The starting design is a nanobody modelled against the largely hydrophobic strands and an adjoining loop of a DUF3298 domain-containing protein from Pseudomonas plecoglossicida. All structures and binding changes here are computed, not measured.

Target: MKITKADIEGDFLNVVAEGYFFGHGAGSAANRVISVNLNLKTGEPVEFKDLFRAGYIKPINQLTASRLSSQIPDHWFETVTDDQCYYFDSSYLNLCFSEYGVASGANGNVTVSIKIKDLRGFVSLNGPLAFAF

Starting nanobody: QVQLVESGGGLVQAGGSLRLSCAASGSISSILYMGWYRQAPGKERELVAAIFSVGRLIYYADSVKGRFTISRDNAKNTVYLQMNSLKPEDTAVYYCAAYDYAIPLRYWGQGTQVTVSS

This is the structural model for those sequences.
């Protein structure tokens, strides 16, 4: 695993690491992506669910599927989870999917970018994305 | 496993300086950052400064910007916190920390007392 992104937005750290992983199954190797997201003031992890208000999964799934359909029509994305791999900057929330997670291996690791302003109404106003509203 | 050995705390008058050191040893290949937390009596532990293994990223809490400098000697795997223009509000136990992103886990030193008298 190698760190491929590291950035600080306000008091929040986003780190992305990528590399090959030999998972379960018949000797297959796949690219993997993980994120480390920390509140630097407290030192505590910031899970994907902590970005949003309750009930966020449905609307985030809709935005994610819409973006994926535009870039990978044959995708098989179903849902984000409370611990979804992510990173953000001043303008975009980026969702990271490991190879085979949402599409064929020809796509490698997949990133879905959502404009933070398109998240109005879903974002926790006490969370890391509140700066944009 | 990571071991952290701190030094450099003490008593100093307001306006003075101290330098904290933290030497890391053990399995350090996946350490994302090393840094300094502090905890004053009755308060929660807070991150003061951190130096990251990538991107030449450095973080400072707003309360110490311009007064404290974090640095690293890679040959010694040692992180330093130069604390200048110290204030009574800086009085706390200072803890060295190292964050291993692969486990994940944060390792802690034993802490060193910094006391700033007025």
């Amino acid at each position: 695993m190698k760190i491929t992104k590291a950035d600080i937005e306000g008091d929040f750290l986003n780190v992305v690491a990528e590399g090959y992983f030999f998972g379960h199954g018949a000797g297959s190797a796949a690219n993997r992506v993980i994120s480390v997201n920390l509140n630097l003031k407290t030192g505590e992890p910031v899970e994907f669910k902590d970005l949003f208000r309750a009930g966020y999964i449905k609307p985030i799934n809709q935005l994610t599927a819409s973006r994926l359909s535009s870039q990978i029509p044959d995708h098989w994305f179903e849902t984000v989870t409370d611990d979804q791999c992510y990173y953000f900057d001043s303008s975009y929330l980026n969702l990271c999917f490991s190879e085979y997670g949402v599409a064929s291996g020809a796509n490698g690791n997949v990133t879905v970018s959502i404009k933070i302003k398109d998240l109005r109404g879903f974002v926790s106003l006490n969370g890391p994305l509140a700066f944009a509203f | 496993q990571v071991q952290l050995v701190e030094s450099g705390g003490g008593l100093v008058q307001a306006g003075g300086s101290l330098r904290l050191s933290c030497a890391a040893s053990g399995s350090i290949s996946s350490i994302l950052y090393m840094g300094w937390y502090r905890q004053a009596p009755g308060k929660e532990r807070e991150l003061v400064a951190a130096i990251f293994s990538v991107g030449r990223l450095i973080y400072y809490a707003d309360s110490v910007k311009g007064r404290f400098t974090i640095s690293r000697d890679n040959a010694k795997n040692t992180v330093y916190l130069q604390m200048n223009s110290l204030k009574p509000e800086d009085t706390a136990v200072y803890y060295c920390a190292a964050y291993d992103y692969a486990i994940p886990l944060r390792y802690w030193g034993q802490g060193t007392q910094v006391t700033v008298s007025s």

Numbering is sequential along each chain, not by an antibody scheme. In CDR1, L32 touches target V15. In CDR2, F52, V54 and L57 cover target I3, A6, I8 and L13, while Y59 reaches target D11 and L40. In CDR3, Y99 rests on target V36 and L38, Y101 meets target I3, and R106 hydrogen-bonds to the backbone of target G43. Framework residues Y37 and L47 meet the target's L40 to G43 stretch.

## Positions 99 and 101

Q: What do Y99->F and Y101->W do in CDR3?

A: Predicted affinity increases, and both replacements are carried forward. F99 stays on target V36 and L38, now without a hydroxyl, while W101 extends from target I3 to M1 and A17. Shedding a polar group and enlarging a ring both plausibly suit this nonpolar surface, but the variant cannot separate them.

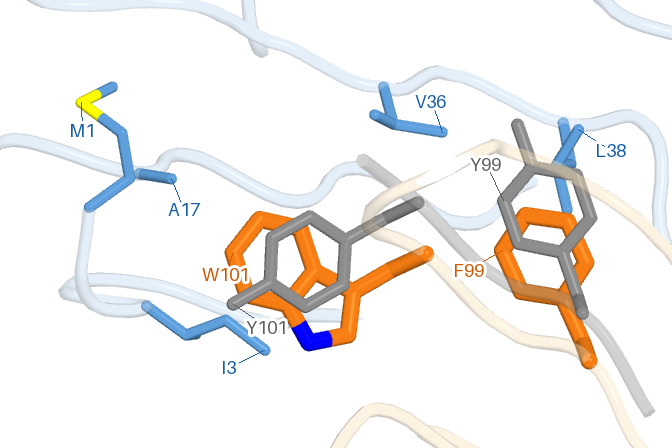
Y99->F and Y101->W near target M1, I3, A17, V36 and L38, with old side chains gray, new ones orange and target residues blue. Only one of the repeated predictions is pictured each time, with dashes for its possible hydrogen bonds; the text goes by what most predictions agree on, which may be fewer bonds.

## Positions 33 and 59

Q: How about Y33->L in CDR1 with Y59->F in CDR2?

A: Against the best design so far, predicted affinity decreases. L33 leaves target L40 and only grazes L13 and L38. F59 touches target I8 and L40 but lacks the hydroxyl that bonded to D11. Either loss could matter.

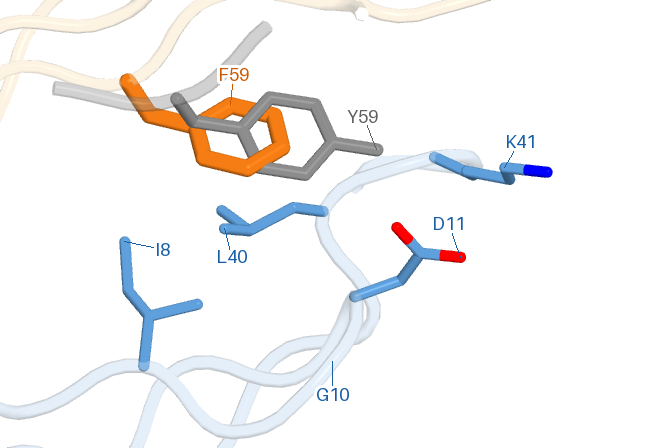
Y59->F beside target I8, D11 and L40.

## Positions 32 and 99

Q: What follows from L32->F in CDR1 and F99->W in CDR3?

A: A decrease in predicted affinity. F32 settles against target I3 and V15, which leucine only brushed, while W99 keeps target L38 but loses V36. The added bulk may fit poorly at either site.

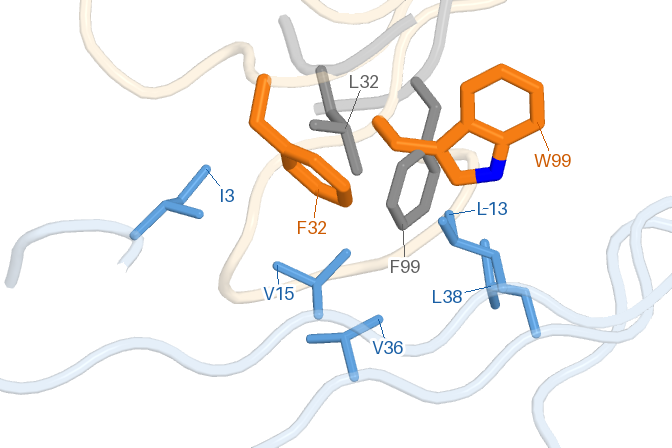
L32->F and F99->W near target I3, V15, V36 and L38.

## Position 99

Q: And F99->W alone?

A: Predicted affinity decreases here too. Both rings contact target V36 and L38, so the contacts do not explain it; the smaller one may simply fit better.

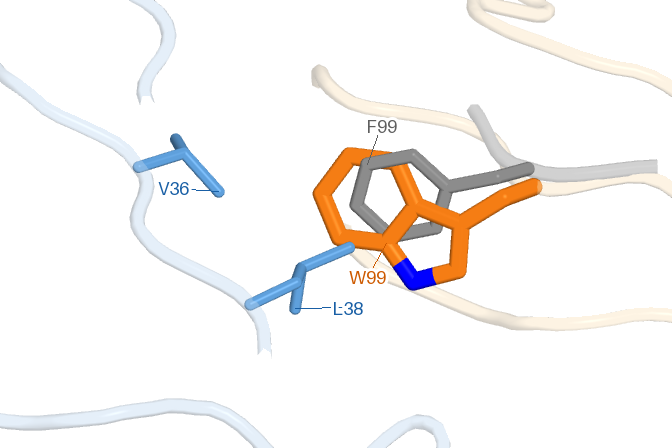
F99->W against target V36 and L38.

## Positions 32 and 59

Q: What happens with L32->E in CDR1 and Y59->V in CDR2?

A: Predicted affinity decreases sharply, and the nanobody cannot be placed reliably. A charge arrives where leucine skimmed target I3, L13 and V15, and valine cannot reproduce tyrosine's hydrogen bond to target D11. Burying a carboxylate is costly, though that is only a possible cause here.

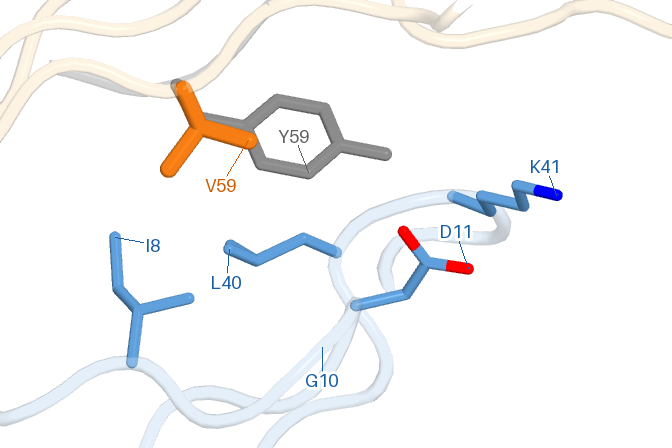
Y59->V laid onto the earlier design's pose, near target I8, D11 and L40.

## Positions 32 and 33

Q: Suppose CDR1 takes both L32->W and Y33->L?

A: The pair decreases predicted affinity. W32 spreads across target L13, V15, V36 and L38, but L33 gives up target L40, and binder F99 loses target V36. Tryptophan may be taking space its neighbors already use.

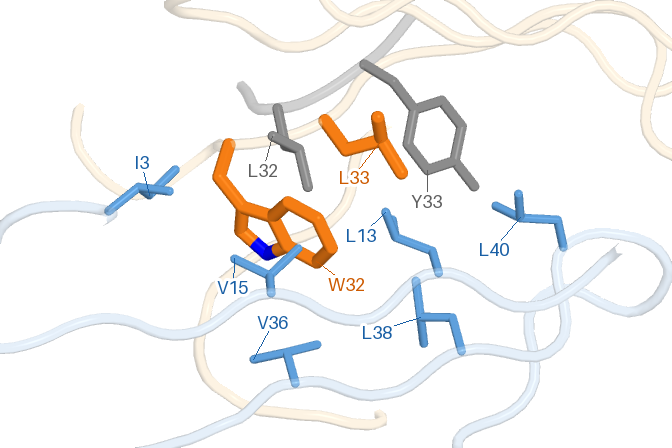
L32->W and Y33->L near target L13, V15, V36, L38 and L40.

## Position 106

Q: What does R106->S do in CDR3?

A: It decreases predicted affinity. Arginine lies against target G43 and hydrogen-bonds to its backbone, whereas serine hardly reaches it. A polar side chain apparently needs length to work from here.

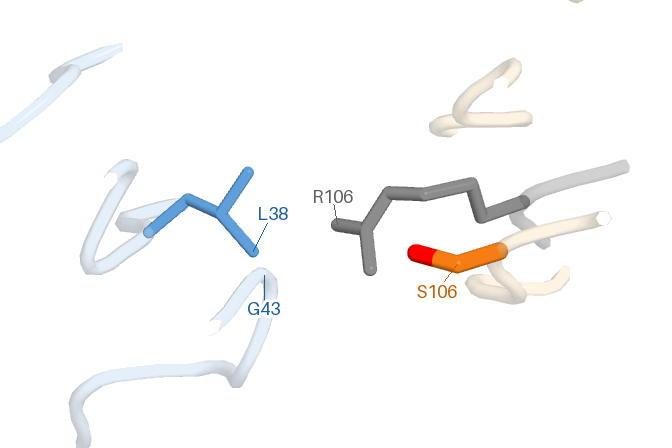
R106->S near target L38 and G43.

## Positions 59 and 101

Q: How does Y59->K in CDR2 fare with W101->Y in CDR3?

A: Predicted affinity decreases. K59 forms a salt bridge with target D11 and a hydrogen bond to the G10 backbone, but leaves L40. Y101 keeps target I3 while losing M1 and A17. The new polar contacts seem not to repay the lost nonpolar ones.

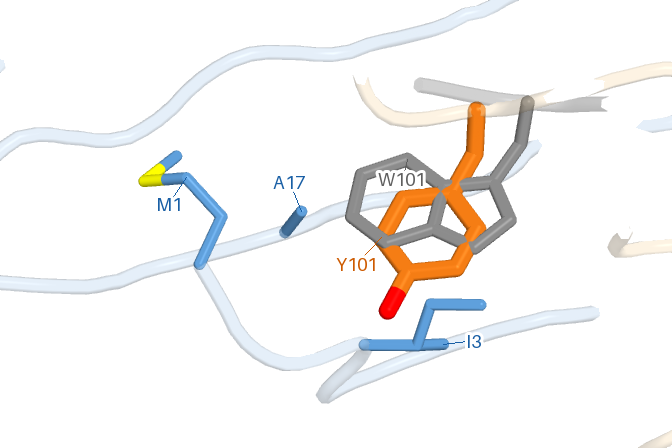
W101->Y beside target M1, I3 and A17.

## Positions 59 and 102

Q: What about Y59->I in CDR2 with A102->L in CDR3?

A: Predicted affinity increases greatly, and both join the best design so far. I59 keeps target L40 without the bond to D11, and L102 reaches target M1 where alanine had no stable partner. Binder Y33 also moves from target L40 to L38 and G43, hydrogen-bonding to the G43 backbone. The gain may come from either replacement or from this reseating.

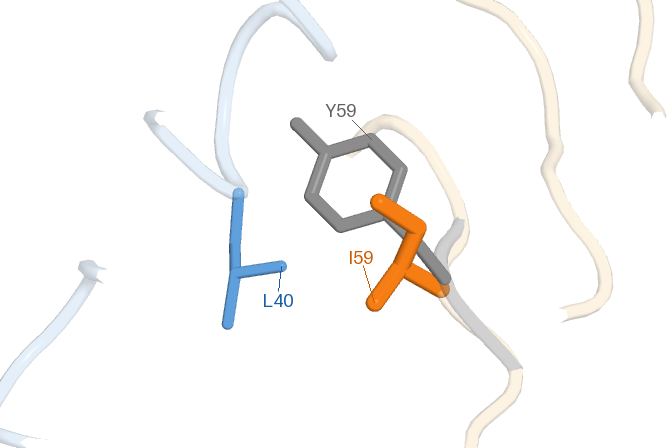
Y59->I beside target L40, with the old binder laid onto the new pose.

## Positions 57 and 99

Q: What comes of two tryptophans, L57->W in CDR2 and F99->W in CDR3?

A: A large decrease in predicted affinity. W57 keeps target I8 and trades L40 for A6, D7 and L13, while W99 retains phenylalanine's partners. Elsewhere, binder Y33 and Y37 lose their hydrogen bonds to the backbone of target G43 and T42, suggesting that the bulk disturbs the fit along that stretch.

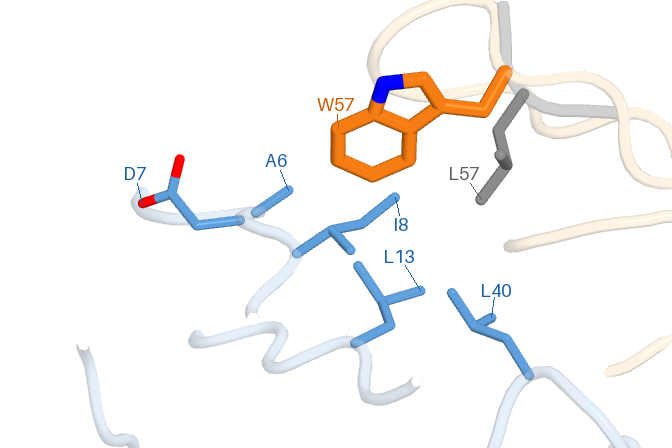
L57->W among target A6, D7, I8, L13 and L40.

## Positions 52 and 99

Q: Where do F52->Y in CDR2 and F99->I in CDR3 lead?

A: Predicted affinity decreases steeply, with no dependable binding geometry. Beforehand, F52 covers target L13, L38 and L40, and F99 covers target V36, L38 and P45. This variant alone cannot tell whether the added hydroxyl or the missing ring is responsible.

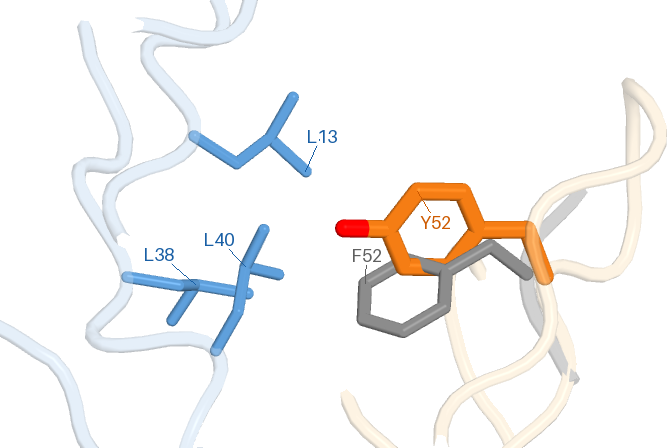
F52->Y laid onto the earlier design's pose, near target L13, L38 and L40.

## Position 57

Q: What is the effect of L57->A in CDR2?

A: Predicted affinity decreases greatly. Leucine rests on target I8 and L40, while alanine holds neither. The nanobody shifts, and its Y33 and Y37 lose their bonds to target G43 and T42. L57 probably helps set the position of the whole binder.

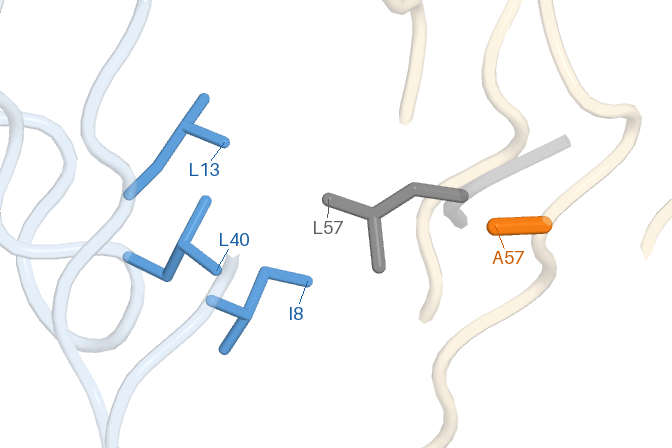
L57->A near target I8, L13 and L40.

## Position 101

Q: What does W101->Y do by itself in CDR3?

A: Predicted affinity is essentially unchanged, and W101 stays. Tyrosine retains target I3 and A17 but not M1, K2 or I34, so those outer contacts seem to add little in this design. That hints that the earlier paired variants owed more to positions 99 and 59, though their backgrounds differed.

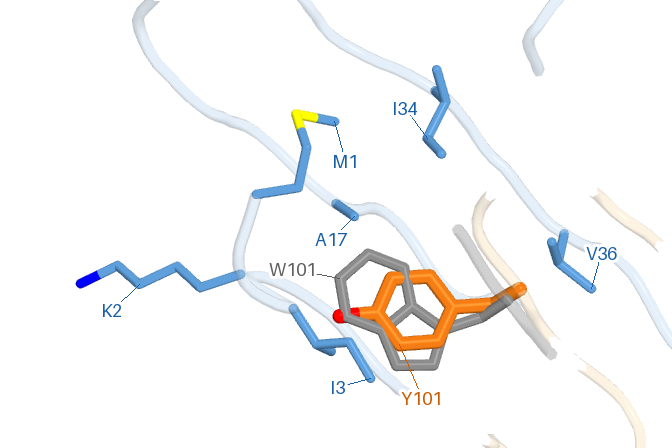
W101->Y among target M1, K2, I3, A17 and I34.

## Positions 33 and 106

Q: How do Y33->W in CDR1 and R106->H in CDR3 fare?

A: They decrease predicted affinity sharply. W33 keeps target L38 but loses the G43 hydrogen bond. H106 still bonds to target G43 but lacks arginine's salt bridge with E44, and the binder moves. Either lost polar contact could contribute.

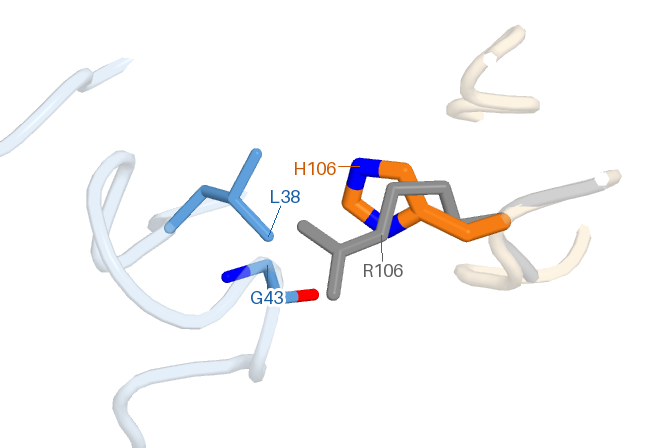
R106->H near target L38 and G43, with the old binder laid onto the new pose.

## Position 52

Q: And F52->Y on its own in CDR2?

A: Predicted affinity increases, so Y52 enters the best design so far. It touches the same target L13, L38 and L40, leaving the gain unexplained by contacts. The earlier drop with this replacement now points to F99->I, or to the combination.

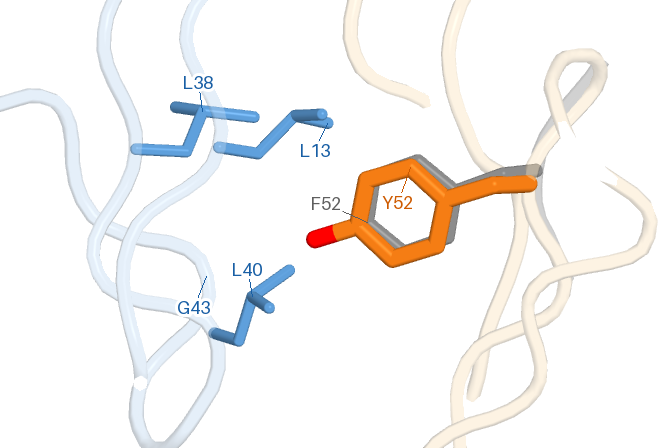
F52->Y beside target L13, L38, L40 and G43.

## Positions 33 and 101

Q: What happens with Y33->S in CDR1 and W101->G in CDR3?

A: There is a large decrease in predicted affinity. S33 no longer reaches target L38 or G43, and G101 leaves the patch around target I3 and A17, merely brushing V36. Removing both rings probably leaves too much surface uncovered.

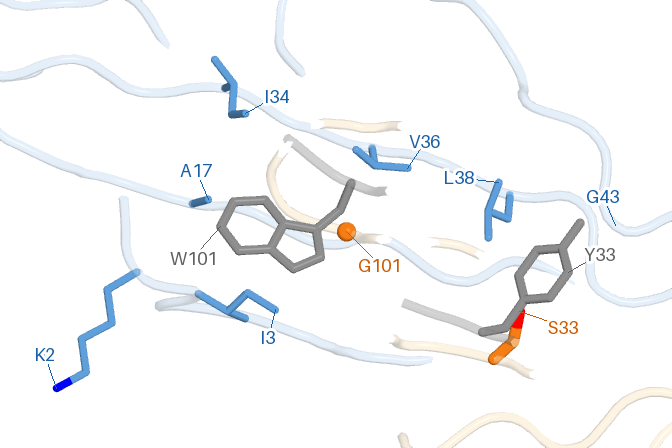
Y33->S and W101->G near target I3, A17, V36, L38 and G43.

## Positions 52 and 106

Q: What about Y52->R in CDR2 with R106->P in CDR3?

A: Predicted affinity decreases greatly, and no trustworthy arrangement emerges. Arginine brings a charge to the site facing target L13, L38 and L40. Proline can neither donate a hydrogen bond to target G43 nor pair with E44, and it restricts the backbone. Either could be disruptive.

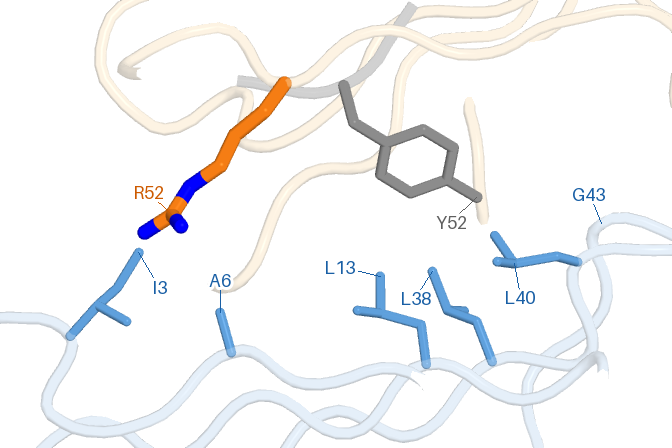
Y52->R near target L13, L38 and L40.

## What the predictions favor

The best design overall carries F52->Y, Y59->I, Y99->F, Y101->W and A102->L, with predicted affinity far above the start.

Final nanobody: QVQLVESGGGLVQAGGSLRLSCAASGSISSILYMGWYRQAPGKERELVAAIYSVGRLIIYADSVKGRFTISRDNAKNTVYLQMNSLKPEDTAVYYCAAFDWLIPLRYWGQGTQVTVSS

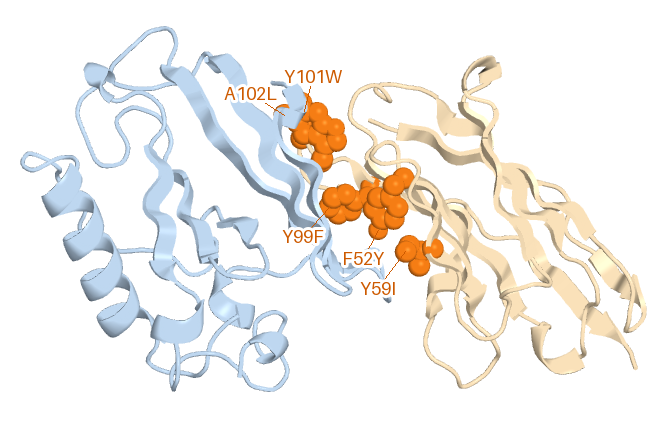
The final complex, with the target pale blue, the binder pale orange and side chains that differ from the start as orange spheres.

The predictions favor well-fitted hydrophobic cover of the target's strands: tyrosine at binder position 52 over target L13, L38 and L40, leucine at 57 against target I8, and phenylalanine at 99 over target V36, L38 and P45. Binder position 101 takes tryptophan or tyrosine against target I3 and A17. Binder I59 and L102, favored as a pair, cover target L40 and M1.

They also favor polar anchors beside that patch: binder Y33 and R106 bonding to the backbone of target G43, binder Y37 to that of target T42, and the arginine pairing with target E44.

They disfavor tryptophan at binder position 99 and short side chains at 57 or 106. On the weaker evidence of paired replacements, they also argue against charge at 32 or 52, extra bulk at 32 or 57, losing the ring at 99 or 101, and replacing Y33.